Client: What chemical problem does this site on a Gemmatimonas lipoprotein pose for a minibinder?

Consultant: It is mostly loop, with a greasy, valine-rich stretch beside a mix of aspartates and arginines. A binder must cover nonpolar surface while replacing the water it strips from polar groups. All the structures and binding outcomes here are computed, not measured.

Client: The target sequence is: MTAATALLVACSSSGTAAGPADTPRSQSVRIGQVIQPTSGAPSFSLLSVDQDSRCPRSVVCVRMGDVDVTLGYRVGGGATVPFTLRWGAPPSDTVIAGTRVSLDSVTPWPETPGSRPPTEGYTAWLTLKAHP

The starting binder, our first reference, is: RKLVLYDENGDELDVNLALDPKTGRLYIFDRDDGLWVEVDPDNPDQRDVYDAIRAIFASPSATDIVIAADGQAWIILADGSIKIIKIVLN

The first variant has arginine in place of Val15, phenylalanine in place of Asn16, serine in place of Leu17 and histidine in place of Arg31. On the target, Val15 hydrogen-bonds to Arg63, Asn16 to the backbone of Ser53 and Arg63, and Leu17 pairs with Val62. Arg31 bonds to Gln51 and forms salt bridges with Asp66 and Asp68. Is the change neutral for binding?

Consultant: No, it's predicted to be highly detrimental. Arg15 has no lasting contact, Phe16 packs without asparagine's hydrogen bonds, and His31 drops the salt bridges, though Ser17 keeps its pairing. The lost polar contacts probably matter, but no single mutation can be blamed.

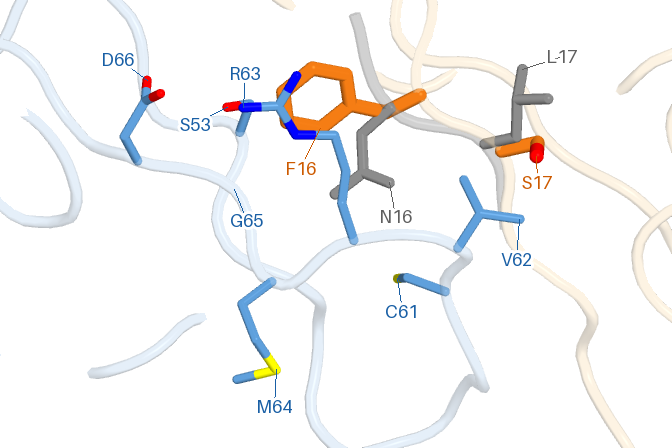
Phenylalanine in place of Asn16 and serine in place of Leu17 near target Ser53 and Cys61 through Asp66, with old side chains gray, new ones orange and target residues blue. The close-ups each come from a single predicted structure, whose polar contacts are dashed; the text follows the consensus of the predictions, so the two can differ.

Client: Binder Asp14 forms a salt bridge with target Arg86 and lies near Asp66. Would arginine in place of Asp14 compromise the hold?

Consultant: Unlikely; the modelled hold tightens, and this becomes the reference. Arg14 bridges to target Asp66 and Asp68 and lies against Arg86. Pairing with the acids apparently outweighs both the like charge nearby and some lost contact between binder residues 12 and 13 and target Arg63.

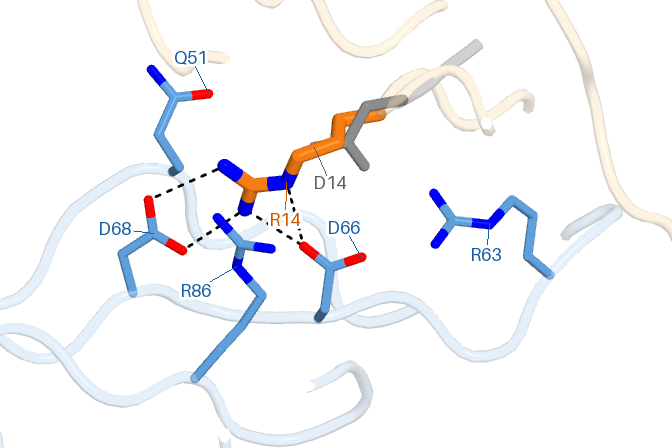
Arginine in place of Asp14, with target Gln51, Arg63, Asp66, Asp68 and Arg86.

Client: Binder Asp32 has no stable contact with the target. Is binding impaired by lysine in place of Asp32?

Consultant: No, predicted binding is preserved, and the reference stands. Lys32 finds no partner either, so added positive charge seems to do little without an acid in reach.

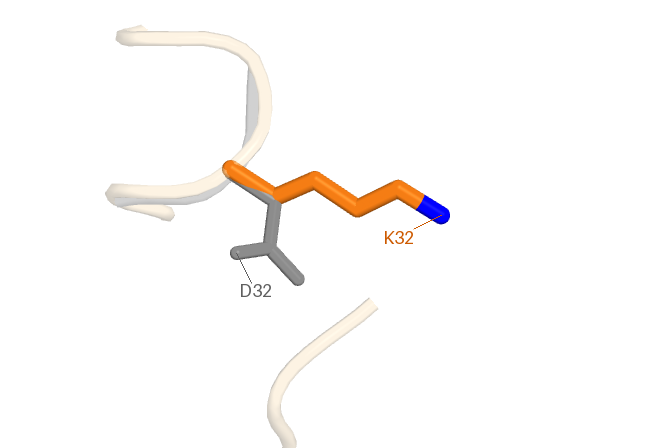
Lysine in place of Asp32, with no target residue close enough to draw.

Client: Phe57, on the binder's helix, covers target Val60, Cys61 and Val62. True or false: valine in place of Phe57 would boost affinity.

Consultant: False; predicted affinity goes down, so we keep phenylalanine. Val57 reaches only Val62, probably leaving the rest of that nonpolar patch less well covered.

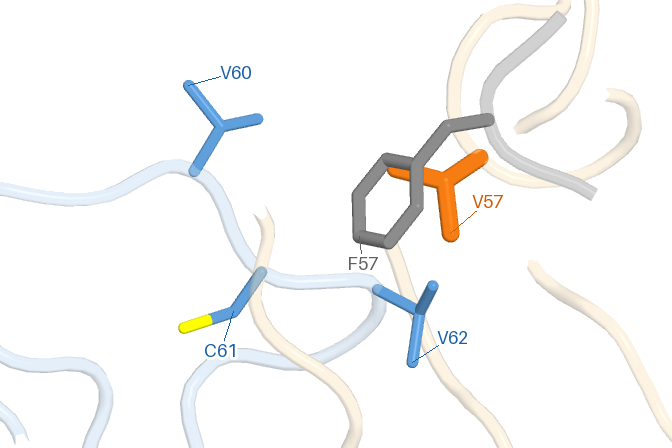
Valine in place of Phe57, with target Val60, Cys61 and Val62.

Client: Take tyrosine in place of Leu3, isoleucine in place of Leu19, leucine in place of Gly34 and leucine in place of Phe57. On the target, Leu3 rests on Val62, Leu19 pairs with Val60, Gly34 grazes Gln51 and Arg116, and Phe57 covers that patch. Would this variant beat the reference?

Consultant: Probably not; it's predicted to fall far short. Ile19 keeps its pairing and Leu34 engages Gln51 and Arg116, but Tyr3 loses contact and Leu57 touches only Val62. That echoes the valine result, although the other mutations may share the cost.

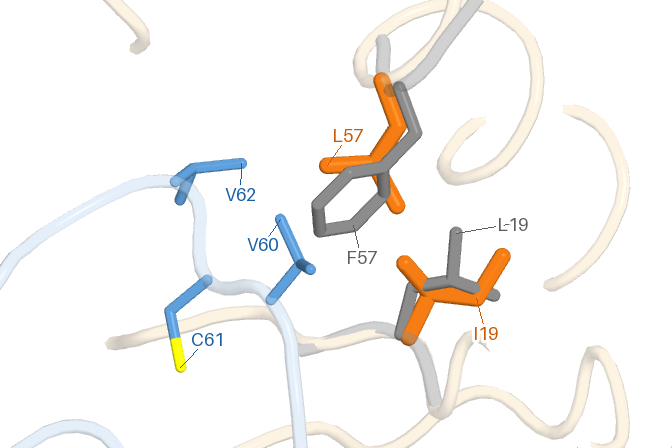
Leucine in place of Phe57 and isoleucine in place of Leu19, with target Val60, Cys61 and Val62.

Client: Consider glutamine in place of both Glu12 and Arg14, isoleucine in place of Val15 and valine in place of Leu19. Glu12 and Val15 bond to target Arg63, Arg14 to the aspartates, and Leu19 to Val60. Would this variant lose grip?

Consultant: Yes, its modelled grip loosens, so the reference stays. Neither glutamine can form a salt bridge, Ile15 shifts to target Val62, and binder Asn16 loses its backbone partners. Val19 stays paired. Removing Arg14 is a plausible cause, given its earlier benefit, but it isn't isolated here.

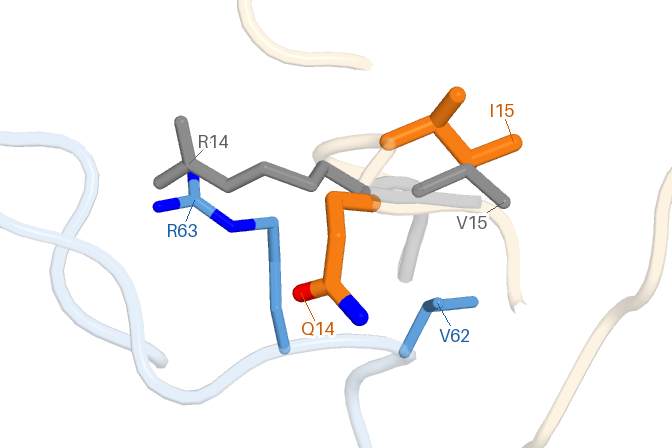
Glutamine in place of Arg14 and isoleucine in place of Val15 near target Val62 and Arg63, with the old binder laid onto the new pose.

Client: What about valine in place of Leu3, glutamine in place of Glu12, glutamate in place of Val15 and phenylalanine in place of Tyr27? The originals touch target Val62, Arg63, Arg63 and Pro113, respectively. Is that neutral?

Consultant: Yes, neutral in the prediction, and nothing carries forward. Val3 adds backbone pairing with Val62, Glu15 keeps the backbone bond to Arg63, and Phe27 still meets Pro113. Glu12's salt bridge disappears again, so it looks dispensable, at least in this combination.

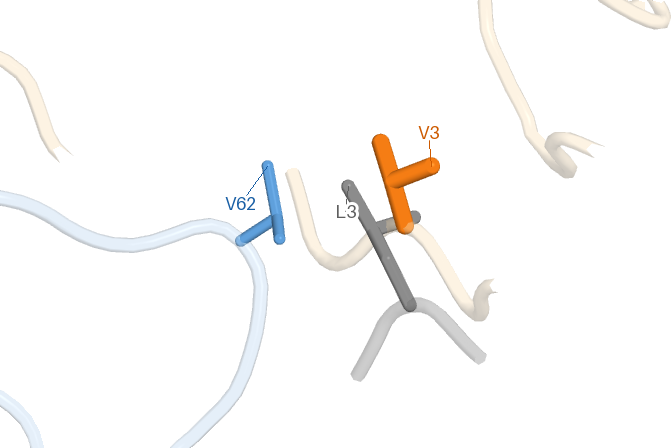
Valine in place of Leu3, with target Val62.

Client: Would isoleucine in place of Leu3, the binder residue resting on target Val62, compromise the hold on its own?

Consultant: Unlikely; the computed hold stays about the same, as does the reference. Ile3 rests on Val62 too, suggesting that this contact isn't fussy about branching.

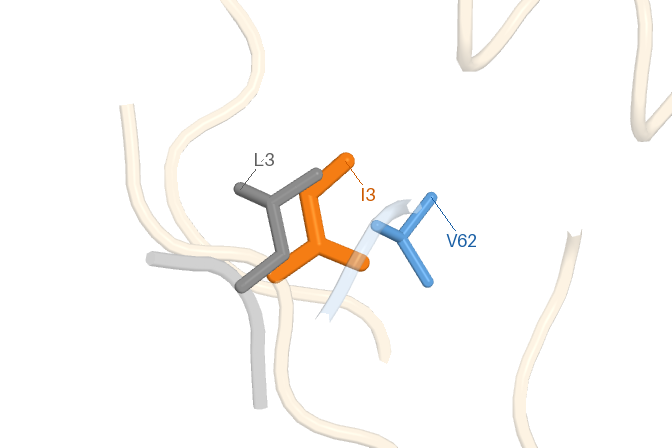
Isoleucine in place of Leu3, with target Val62.

Client: Ala18, in the binder's second strand, sits against target Val59. Is binding impaired by valine in place of Ala18?

Consultant: Yes, severely in the prediction, so alanine stays. The variant yields no reliable bound structure, leaving no contacts to interpret. My inference is that a branched side chain crowds a tight spot between the strand's backbone-paired residues.

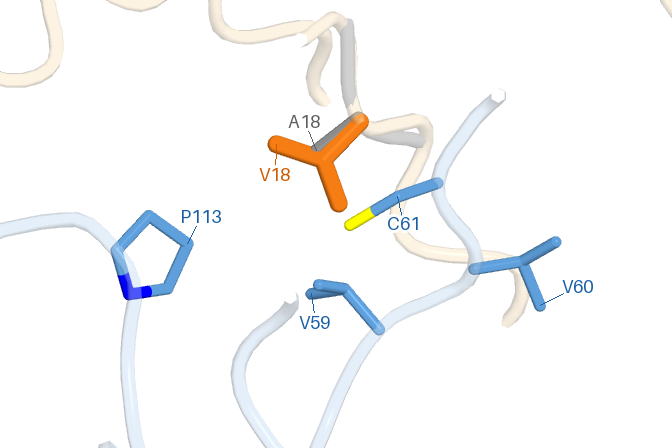
Valine in place of Ala18, with target Val59, Val60, Cys61 and Pro113.

Client: Now take methionine in place of Leu3, alanine in place of Val15, and phenylalanine in place of both Leu19 and Tyr27. The originals meet target Val62, Arg63, Val60 and Pro113, respectively. True or false: this boosts affinity.

Consultant: False; predicted affinity stays level, and the reference holds. Those contacts all persist, and Met3 adds backbone pairing with Val62. Positions 15 and 19 bond through their backbone, which may explain why such different side chains fit.

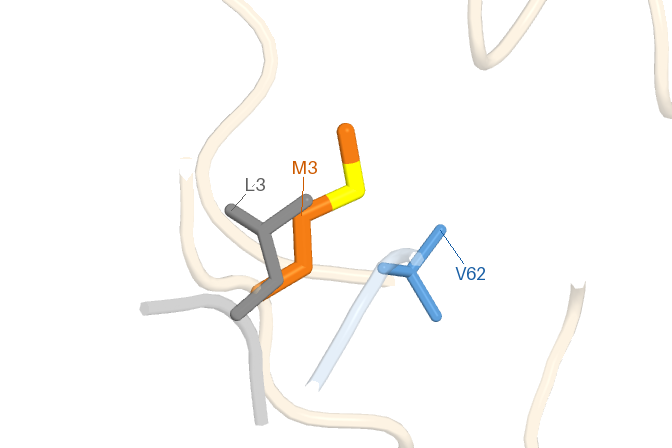
Methionine in place of Leu3, with target Val62.

Client: Binder Arg1 only brushes target Val62. Assuming a variant with lysine in place of Arg1 were built, would it beat the reference?

Consultant: Probably not; they're predicted to be even, so we keep arginine. Lys1 has no persistent contact, and trading one long cation for another presumably offers a valine nothing new.

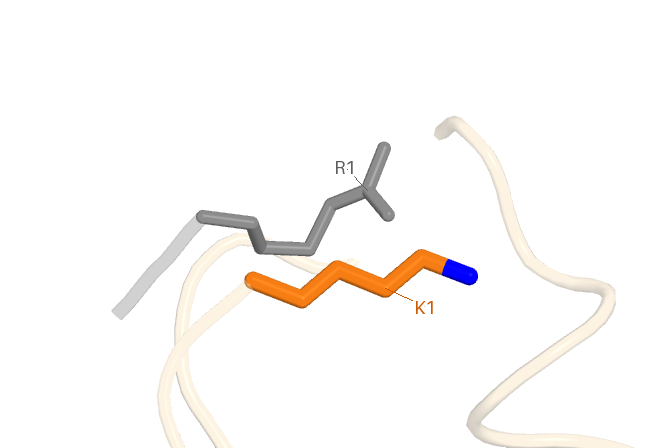
Lysine in place of Arg1, with the old binder laid onto the new pose and no target residue close enough to draw.

Client: Suppose we put asparagine in place of Lys2, glutamine in place of Val15, phenylalanine in place of Leu17 and serine in place of Asp64. Lys2 skims target Val62, Val15 bonds to Arg63, Leu17 pairs with and leans on Val62, and Asp64 has no regular partner. Would the grip loosen?

Consultant: No, the modelled grip tightens, making this the reference. The mutated positions keep much the same contacts, and binder Arg14 adds a backbone hydrogen bond to target Arg63. That bond also appears in variants that only draw level, so it doesn't explain the gain. Phe17 may cover Val62 better, but the credit belongs to the set.

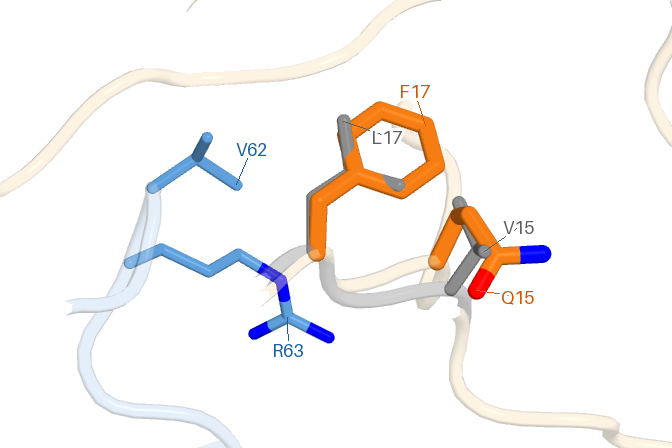
Phenylalanine in place of Leu17 and glutamine in place of Val15, with target Val62 and Arg63.

Client: Binder Phe29 lies across target Gln51, Asp52 and Ser53. Is tyrosine in place of Phe29 a neutral change?

Consultant: Yes, it's predicted to be neutral, and isn't retained. Tyr29 hydrogen-bonds to Gln51 and the backbone of Asp52, but those bonds may merely repay the cost of displacing water.

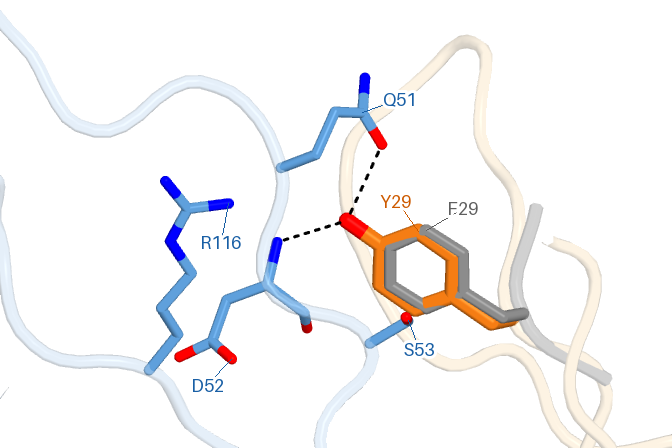
Tyrosine in place of Phe29, with target Gln51, Asp52, Ser53 and Arg116.

Client: Binder Asp20 rests against target Val59. Would lysine in place of Asp20 compromise the hold?

Consultant: Unlikely; the expected hold stays about the same, and the reference is unchanged. Lys20 touches Val59 too, a contact that presumably ignores charge. Binder Arg31 picks up a salt bridge to target Asp66, without evident benefit.

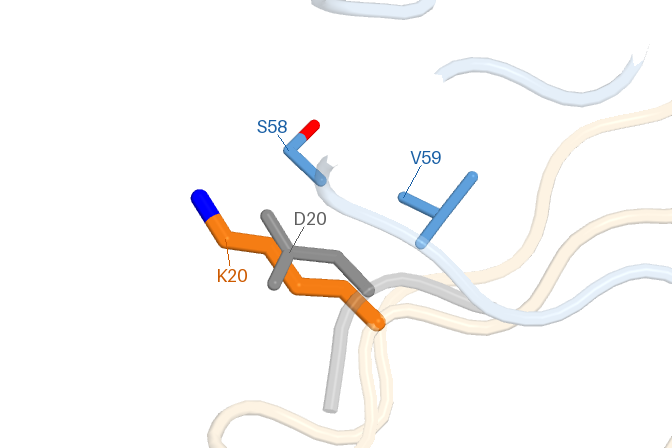
Lysine in place of Asp20, with target Ser58 and Val59.

Client: Binder Leu19 pairs with the backbone of target Val60. Is binding impaired by glutamine in place of Leu19?

Consultant: No, it's preserved in the prediction, and we stay with leucine. Gln19 pairs the same way, while binder Pro21 takes over the Val59 contact from Asp20. The backbone again seems to do the work at position 19.

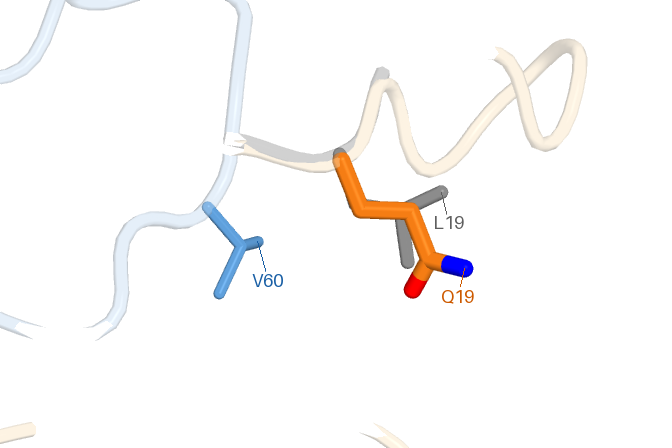
Glutamine in place of Leu19, with target Val60.

Client: In the current reference, Arg1 lies against target Val62. True or false: methionine in place of Arg1 would boost affinity.

Consultant: True, predicted affinity goes up, and this becomes the reference. Met1 keeps that contact and adds backbone pairing with target Cys61. Unlike arginine or lysine, it is uncharged, which probably helps the chain's end settle on this nonpolar stretch.

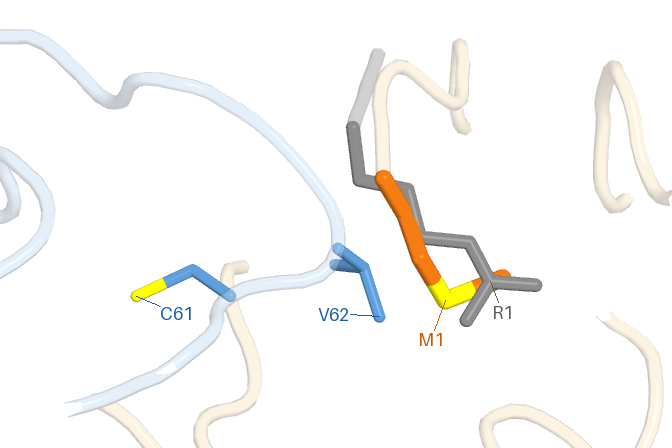
Methionine in place of Arg1, with target Cys61 and Val62.

Client: Which design is best overall?

Consultant: That one, with a confidently modelled interface and far better predicted binding than the start. It carries Met1, Asn2, Arg14, Gln15, Phe17 and Ser64. Its sequence is: MNLVLYDENGDELRQNFALDPKTGRLYIFDRDDGLWVEVDPDNPDQRDVYDAIRAIFASPSATSIVIAADGQAWIILADGSIKIIKIVLN

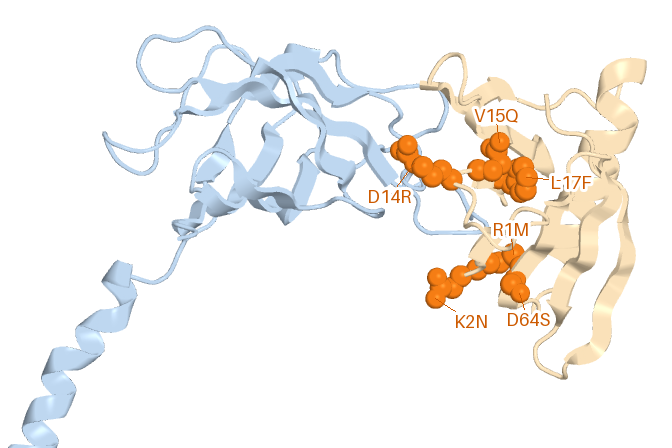
The final complex, with the target pale blue, the binder pale orange and the side chains that differ from the start as orange spheres.

Client: So what does this target want from a binder?

Consultant: The predictions favor backbone pairing along target Val60 to Val62, from binder positions 17 and 19 and the first three residues. They favor nonpolar cover there too: methionine at 1, an aliphatic side chain at 3 and phenylalanine at 57, with phenylalanine at 17 supported only as part of a set.

On the polar side, they favor arginine at 14, facing target Asp66 and Asp68. Binder Asn16 and Arg31 look worth keeping for their hydrogen bonds, though neither is varied alone. Aromatic residues at 27, 29 and 36 cover target Pro113, Gln51 to Ser53, and Pro56. Positions 15, 19, 20 and 32 appear more forgiving.

The predictions argue against enlarging Ala18 to valine, shrinking Phe57 or putting an acid at 14, and they show no gain from charge that has no partner.